# Antibody Fv mutants against a Tat pathway signal sequence domain protein

The target is a Tat pathway signal sequence domain protein from Hyphomicrobiaceae.

Target sequence, possibly a single domain of the protein: MELNKLEPKGSDCRAYFVIDNKGDKTYEALKLDLILFRPDGIIDQRFAVELAPLKGKKRTVKLFDVANTSCDDVGSFLINDVMECKAGSEDVADCLEDLAVSSRTDNALNK

Starting Fv, with VH and VL each numbered sequentially: VH: QITLKESGPTLVKPTQTLTLTCTVSGFSLTDYSVHWIRQPPGKALEWLGVIYTEGFKYYNAAFMSRLTITKDNSKNQVVLTMNNMDPVDTATYYCARTTELHSYFDYWGQGTLVTVSS VL: DIQMTQSPSSLSASVGDRVTITCKASQDIRDWLAWYQQKPGKAPKLLIYDGSNRYTGVPDRFSGSGYGTDFTFTISSLQPEDIATYFCQQYYKTTLTFGQGTKLEIK

Predicted complex (target, then binder):
């Protein structure tokens, strides 16, 4: 999962995430506890994010609009937990451990 | 003004197929996911499933063998199809919306009562 | 699936009373829980999200608290327009589940 770009959209900040599913199975549920930090490190917002569907052997781009938030007020994102992870109709136990994170921006994506 | 409105038959016979349409206004189906939820008389709400903005469907396992959700983004319509209706399927059927960032429902339709009886 | 158990099933209270409703999850859901108000013949309305945050335009008398499995919804001073059924919803998992509701009446 890569934070690829932040883009102003009116009063919102649009975040682009690129997720590369290298496995054969489609992720049918991948629910994250995602935390947004301000640049000063104070928690700003929390999200219950659904990344599914993520087709097998495919890169997927997900666009998230962070409401009433300037992109200048985005510090970093933390994947605090994976709350549900299903691939091929089965629960996957180690999704957070197996989830690689990166950023192409000045804003970190951590786990 | 953001609205969702359920339409379709109010009476269905056992074994028949139910088809309900959710017509949305004030937002785009490319920006919001739409869910179907039902409420049997005097009972808890039951979540049936969702169709995501990109068209992927995820169904409650208890209903997935009988349930189909489709949409037409250009017509602002989401369609619920439920096969092999039974009297226990008598309920008020709602559509409601979410985003990927929020899994709670900020807007619901008014609901439509569907009675399944001979 | 995550079961949501509400109590009480119904209650009667007087205008001005403090009302408390509880919701218990069958597993840890952190605080990914919402509370709704549903008046007879009407669609549900969102009151509380993420366990304790009031939705836009919701009066200050409505509040929520809890973490893990045990959640509390409170009306600090009951008003006549608060007659409704109240229910919780978890969204920790993609399969959403609801409490069975608490019918609130005024004496």
């Amino acid at each position: 999962m890569e934070l690829n770009k932040l883009e102003p959209k009116g009063s919102d900040c649009r975040a682009y995430f690129v997720i590369d599913n290298k496995g054969d199975k489609t992720y049918e549920a991948l629910k994250l506890d995602l935390i947004l930090f301000r640049p000063d490190g104070i928690i700003d917002q929390r999200f219950a994010v659904e990344l599914a569907p993520l087709k097998g052997k495919k890169r997927t781009v997900k666009l998230f609009d962070v409401a009433n938030t300037s992109c200048d007020d985005v510090g970093s994102f933390l994947i605090n937990d994976v709350m549900e992870c299903k691939a091929g109709s089965e629960d996957v136990a180690d999704c957070l451990e197996d989830l690689a994170v990166s950023s192409r921006t000045d804003n970190a994506l951590n786990k | 003004q953001i609205t969702l409105k359920e339409s379709g038959p109010t009476l269905v016979k056992p074994t028949q197929t139910l088809t309900l349409t959710c017509t949305v206004s004030g937002f785009s189906l490319t920006d919001y996911s739409v869910h179907w939820i039902r409420q049997p008389p005097g009972k808890a709400l039951e979540w049936l499933g969702v169709i995501y903005t990109e068209g992927f469907k995820y169904y409650n396992a208890a209903f997935m063998s009988r349930l189909t959700i489709t949409k037409d983004n250009s017509k602002n319509q989401v369609v619920l199809t439920m096969n092999n209706m039974d009297p226990v399927d008598t309920a008020t059927y709602y559509c409601a919306r979410t985003t990927e960032l929020h899994s709670y429902f900020d807007y619901w339709g008014q609901g439509t009562l569907v009675t399944v009886s001979s | 699936d995550i079961q949501m158990t509400q109590s009480p099933s119904s209650l009667s209270a007087s205008v001005g009373d403090r009302v408390t409703i509880t919701c218990k999850a069958s597993q840890d859901i952190r605080d990914w829980l919402a509370w709704y108000q549903q008046k007879p013949g009407k669609a549900p309305k969102l009151l509380i999200y993420d366990g304790s945050n009031r939705y836009t335009g919701v009066p200050d008398r409505f509040s929520g608290s809890g973490y893990g499995t045990d959640f509390t919804f409170t009306i600090s001073s009951l008003q006549p327009e608060d007659i409704a059924t109240y229910f919780c919803q978890q969204y920790y998992k993609t399969t959403l589940t609801f409490g069975q509701g608490t019918k609130l009446e005024i004496k």

All structures and binding outcomes here are computed predictions, and none comes from an experiment.

## 1. VL p.Tyr92Phe

VL Tyr92, in CDR-L3, rests against target Met83, and this edit removes its hydroxyl. The change is predicted to be tolerated, with no clear gain, so the starting design remains the running best.

Phe92 keeps the Met83 contact, which suggests that the ring matters more than the hydroxyl. Elsewhere, VH Phe56 loses touch with target Glu28.

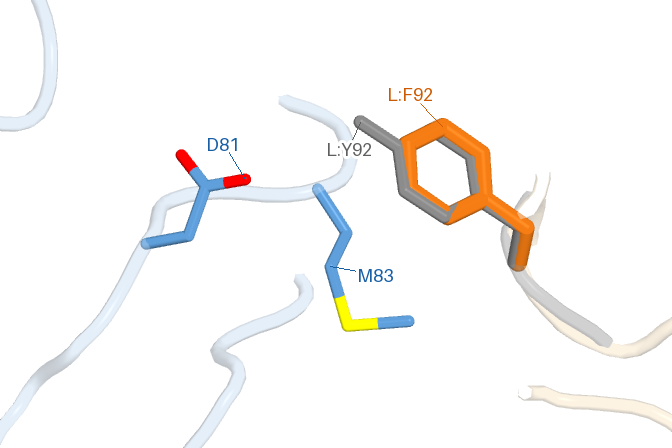
VL p.Tyr92Phe beside target Asp81 and Met83, with the old side chain gray, the new one orange and target residues blue. Here and below, any dashes link polar atoms that lie close in one sampled model; the text counts only contacts that most of the models share.

## 2. VL p.Lys93Arg

VL Lys93, in CDR-L3, lies against target Glu84. Arginine keeps the positive charge but ends in a broader group. The mutant scores far below the running best and is dropped.

No reliable bound structure emerges, so contacts cannot explain the loss. Charge alone appears insufficient here.

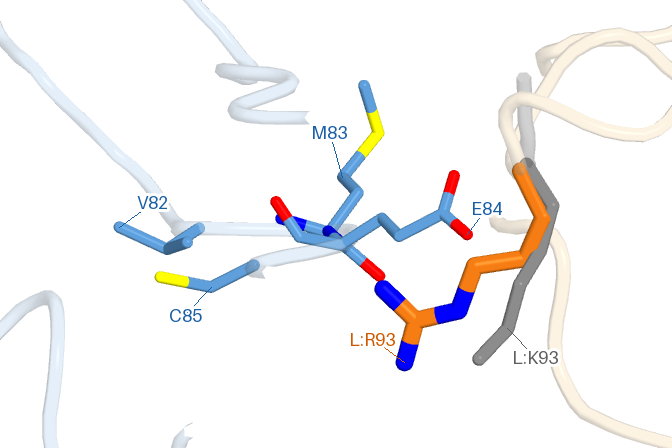
VL p.Lys93Arg, superimposed on the earlier design's pose, with target Val82, Met83, Glu84 and Cys85.

## 3. VL p.Tyr91Trp

This edit enlarges the ring of VL Tyr91, a CDR-L3 residue whose backbone hydrogen-bonds to target Lys31. Predicted affinity is lower, and the edit is not kept.

Trp91 retains the backbone bond and reaches target Ala48. However, VH Ser103 loses its hydrogen bond to target Lys31, and VH Phe56 leaves target Glu28. The larger ring may disturb its neighbours more than its new contact repays.

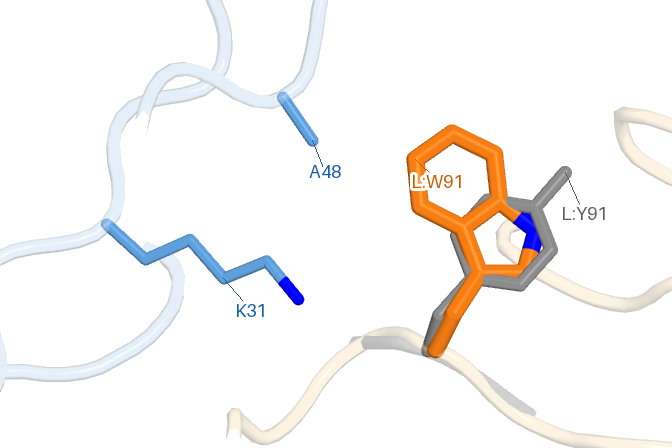
VL p.Tyr91Trp with target Lys31 and Ala48.

## 4. VH p.Tyr58Val

VH Tyr58, in CDR-H2, leans on target Glu28 and is replaced by a short, branched valine. The edit is predicted to be damaging, so tyrosine stays.

The Fv docks differently, placing Val58 against target Phe47 and Phe64. Valine probably lacks the reach to replace the ring in the original arrangement.

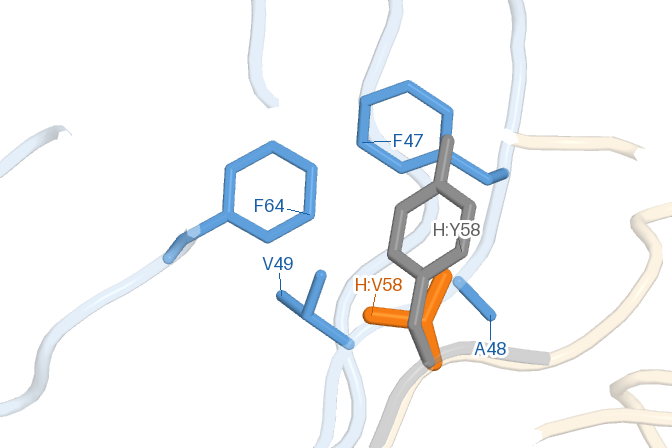
VH p.Tyr58Val with target Phe47, Ala48, Val49 and Phe64, the earlier binder superimposed on the mutant's pose.

## 5. VL p.Thr94Trp

VL Thr94, in CDR-L3, hydrogen-bonds to target Glu50 and Glu84, and its backbone also bonds to Glu84. With tryptophan in its place, the mutant scores below the running best and is set aside.

Trp94 touches target Ala29 and Glu84 and keeps the backbone bond, but the side-chain bonds disappear. Target Glu50 also loses its contact with VH Tyr52 and its backbone bond with VH Glu100, while VH Phe56 leaves target Glu28. A small hydroxyl likely suits this acidic patch better than a bulky ring.

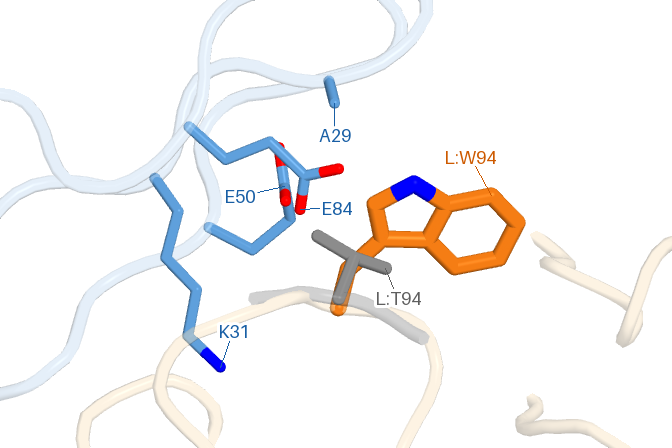
VL p.Thr94Trp with target Ala29, Lys31, Glu50 and Glu84.

## 6. VL p.Trp32Phe

VL Trp32, in CDR-L1, spreads across target Asp33, Arg46, Phe47, Ala48 and Met83. Phenylalanine offers a smaller aromatic face. Predicted affinity is lower, and the running best stands.

Phe32 makes no consistent target contact, the Fv shifts, and VH Phe56 separates from target Glu28. The full breadth of the indole seems necessary to span this patch.

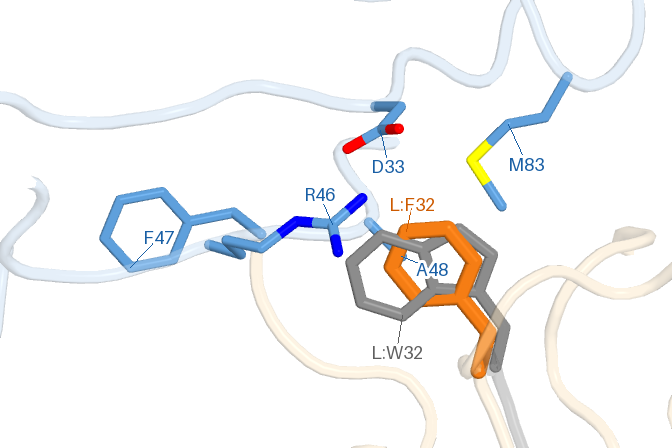
VL p.Trp32Phe with target Asp33, Arg46, Phe47, Ala48 and Met83.

## 7. VL p.Trp32Asp

The same VL tryptophan, covering the patch around target Phe47 and Met83, now becomes a small, charged aspartate. This is predicted to be severely damaging and is discarded.

The mutant has no dependable docked arrangement. Loss of the broad ring is the likely cause, and a negative charge near target Asp33 could add to the cost.

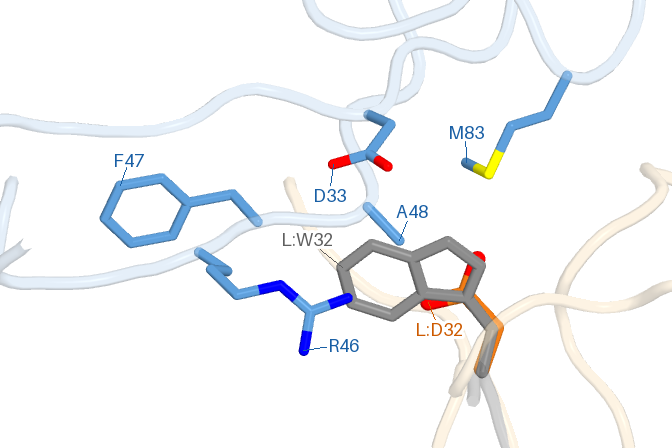
VL p.Trp32Asp, superimposed on the earlier design's pose, with target Asp33, Arg46, Phe47, Ala48 and Met83.

## 8. VH p.Phe56Ser and VL p.Tyr92Phe

VH Phe56, in CDR-H2, touches target Glu28 and Pro53 and becomes serine. VL Tyr92, against target Met83, becomes phenylalanine. The pair is predicted to be advantageous, and both edits enter the running best.

Ser56 keeps only the Pro53 contact, and Phe92 stays on Met83. VH Tyr52 now reaches target Pro53, and the backbone of VL Lys93 bonds to target Lys31. Because the VL edit alone is neutral, the serine probably drives the gain, perhaps by letting nearby residues settle closer. It is not tested alone, so the edits may also cooperate.

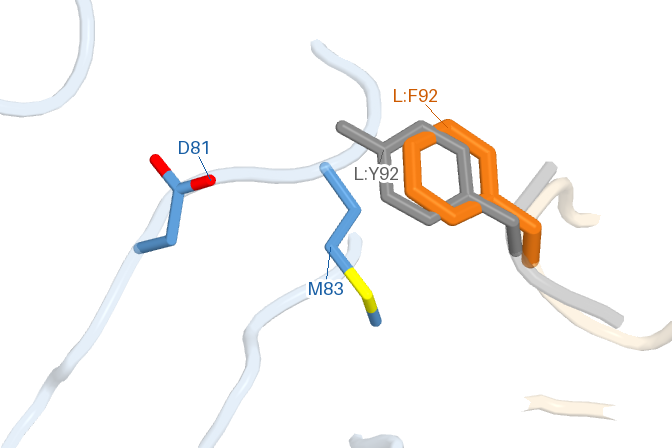
VL p.Tyr92Phe with target Asp81 and Met83.

## 9. VH p.Asp31Glu

In the running best, VH Asp31 of CDR-H1 forms a salt bridge with target Arg14. Lengthening it to glutamate leaves predicted affinity about the same, so aspartate is retained.

Glu31 pairs with both Lys9 and Arg14 of the target, and VH Leu101 gains contact with target Val49. The glutamate also sits near target Asp65, where repulsion may offset these gains.

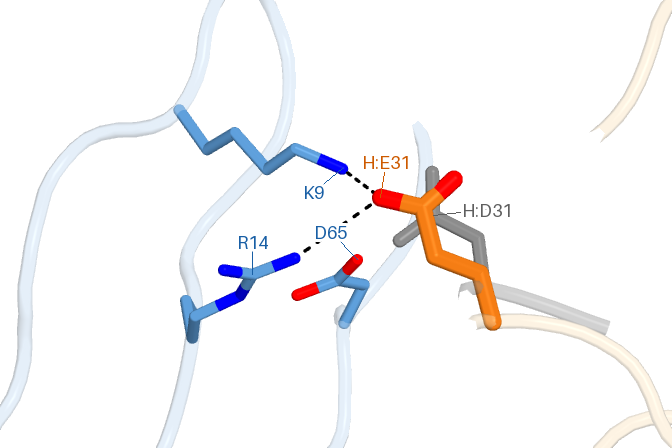
VH p.Asp31Glu with target Lys9, Arg14 and Asp65.

## 10. VH p.Glu100Gln

VH Glu100, in CDR-H3, lies against target Phe64. Glutamine has nearly the same shape but no charge. Predicted affinity is higher, and this mutant becomes the running best.

Gln100 still touches Phe64, so the contacts do not explain the gain. A neutral amide is plausibly easier to bury beside an aromatic ring, and it would avoid repulsion from nearby target Glu50.

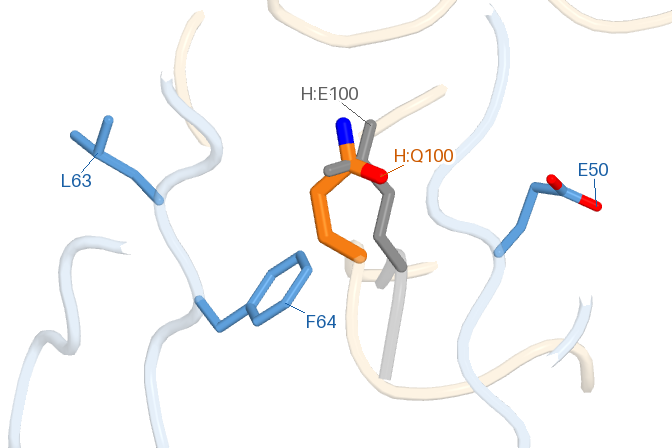
VH p.Glu100Gln with target Glu50, Leu63 and Phe64.

## 11. VH p.Ser56Ile and VL p.Trp32Tyr

Isoleucine replaces VH Ser56, which touches target Pro53, and tyrosine replaces VL Trp32 on the patch around target Phe47. The mutant scores far below the running best, and neither edit is carried forward.

The Fv moves, with Ile56 against target Leu51 and Phe64, and Tyr32 touching and hydrogen-bonding to target Asn68. Hydrogen bonds from VH Ser103 to target Ala48 and from VL Lys93 to target Lys31 are lost. The other VL Trp32 mutants make that position a likely contributor, but the effect of isoleucine cannot be separated.

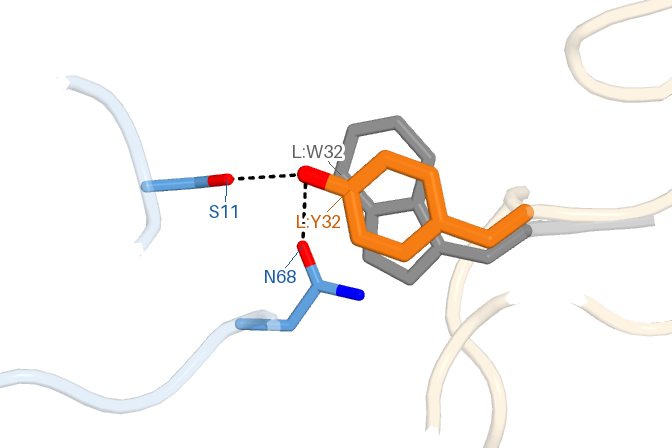
VL p.Trp32Tyr with target Ser11 and Asn68, the earlier binder superimposed on the mutant's pose.

## 12. VH p.Lys57Thr

VH Lys57, in CDR-H2, only grazes target Pro53. Threonine is predicted to be tolerated, without benefit, and the running best is unchanged.

Thr57 has no persistent contact with the target. This peripheral position probably contributes little with either side chain.

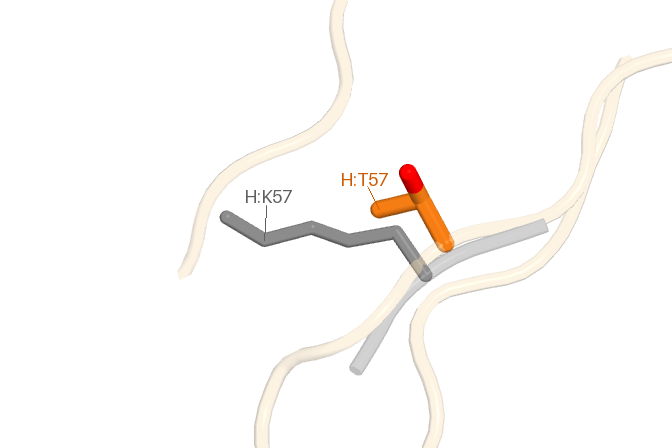
VH p.Lys57Thr, with no target residue near enough to be drawn.

## 13. VL p.Tyr91Glu

In the running best, VL Tyr91 touches target Ala48 and bonds through its backbone to target Lys31. The edit trades its ring for an acidic side chain. The mutant scores above the running best and replaces it.

Glu91 keeps the backbone bond and gives up Ala48. In CDR-H3, backbone-to-backbone bonds form between VH Gln100 and target Glu50, and between VH Leu101 and target Ala48. Leu101 also exchanges target Val66 for Val49. VH Ser103 loses its bond to the target Ala48 backbone, and VL Thr94 no longer presses against target Glu50, though their hydrogen bond remains.

Removing the ring may let CDR-H3 align with the target strand, which fits the poorer result with tryptophan. Attraction to target Lys31 could also help, although no salt bridge is modelled.

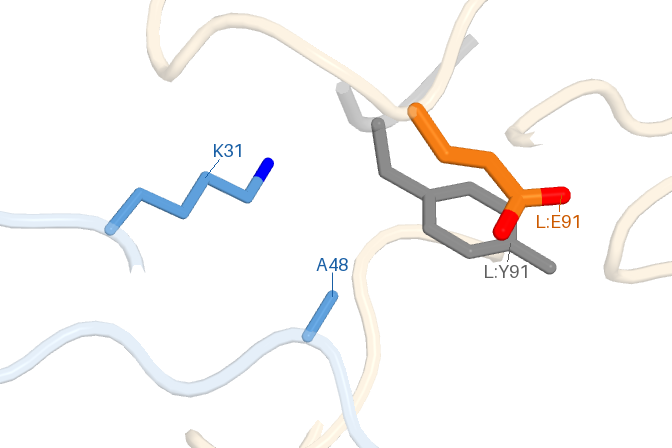
VL p.Tyr91Glu with target Lys31 and Ala48.

## 14. VH p.Leu101Thr

VH Leu101, in CDR-H3, nestles against target Phe47, Val49 and Phe64 and shares a backbone bond with Ala48. With the smaller, more polar threonine, the mutant scores about level with the running best, and leucine stays.

Thr101 keeps both phenylalanine contacts and the backbone bond but loses Val49. VH Gln100 loses its bond to target Glu50, and VH His102 leaves target Phe47. The retained contacts may be the ones that matter most here.

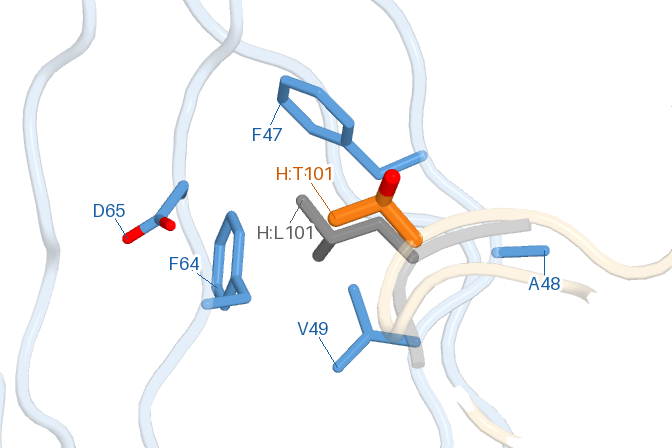
VH p.Leu101Thr with target Phe47, Ala48, Val49, Phe64 and Asp65.

## 15. VL p.Asp50Glu and VL p.Thr94Asn

VL Asp50, in CDR-L2, just brushes target Arg46 and becomes glutamate. VL Thr94, hydrogen-bonded to target Glu50 and Glu84, becomes asparagine. Predicted affinity is much lower, and both edits are dropped.

The Fv adopts another binding mode. VL Glu50 makes no stable contact, while Asn94 touches target Phe47 and Ala67 and bonds to the backbones of target Asp65 and Ala67. Loss of the threonine's hydrogen bonds is a plausible cause, as with tryptophan at that position, but neither edit is tested alone.

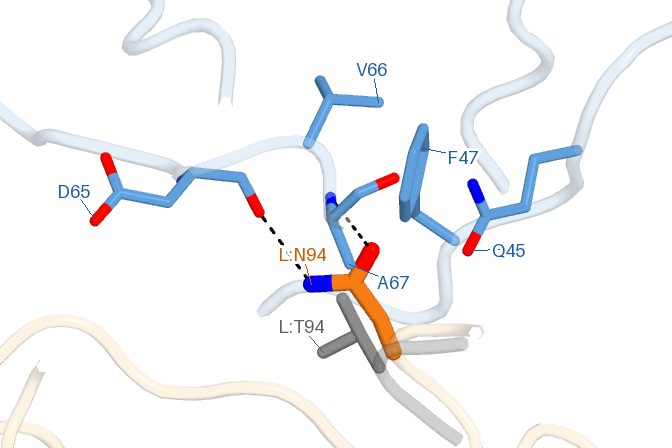
VL p.Thr94Asn with target Gln45, Phe47, Asp65, Val66 and Ala67, the earlier binder superimposed on the mutant's pose.

## The resulting design

The overall best is mutant 13, which carries VH p.Phe56Ser, VH p.Glu100Gln, VL p.Tyr91Glu and VL p.Tyr92Phe. It scores far above the starting design, and its interface is predicted with confidence.

Final Fv: VH: QITLKESGPTLVKPTQTLTLTCTVSGFSLTDYSVHWIRQPPGKALEWLGVIYTEGSKYYNAAFMSRLTITKDNSKNQVVLTMNNMDPVDTATYYCARTTQLHSYFDYWGQGTLVTVSS VL: DIQMTQSPSSLSASVGDRVTITCKASQDIRDWLAWYQQKPGKAPKLLIYDGSNRYTGVPDRFSGSGYGTDFTFTISSLQPEDIATYFCQQEFKTTLTFGQGTKLEIK

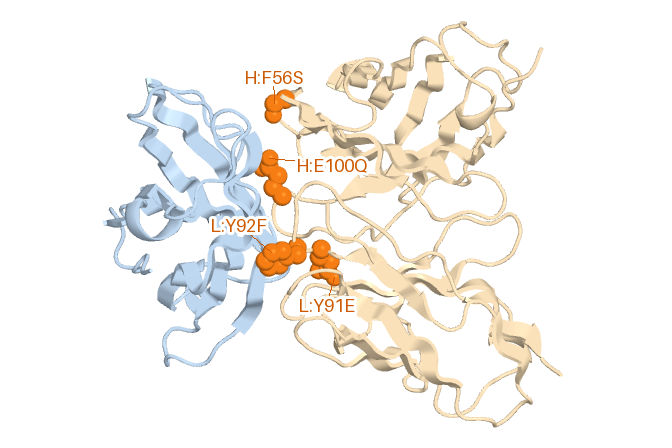
The whole final complex, with the target pale blue, the binder pale orange and side chains that differ from the start as orange spheres.

## What this target wants from a binder

The predictions favor a binder that covers the target's strands around Phe47, Ala48 and Phe64. In VL, they call for a broad tryptophan at 32, a small hydroxyl-bearing threonine at 94 for target Glu50 and Glu84, and lysine rather than arginine at 93. Either phenylalanine or tyrosine serves at VL 92, while glutamate is preferred to the rings tried at VL 91.

In VH, they favor tyrosine at 58, a neutral glutamine at 100 and probably a small residue at 56. Leucine or threonine at VH 101 can meet target Phe47 and Phe64. Modelled salt bridges join VH Asp31 to target Lys9, VH Glu54 to target Lys62, VL Arg30 to target Asp81 and VL Asp31 to target Arg46, though no mutant tests removing these charges.

The predictions argue against shrinking VL Trp32 or VH Tyr58, enlarging the ring at VL 91, leaving a negative charge at VH 100, or giving up the hydroxyl of VL Thr94.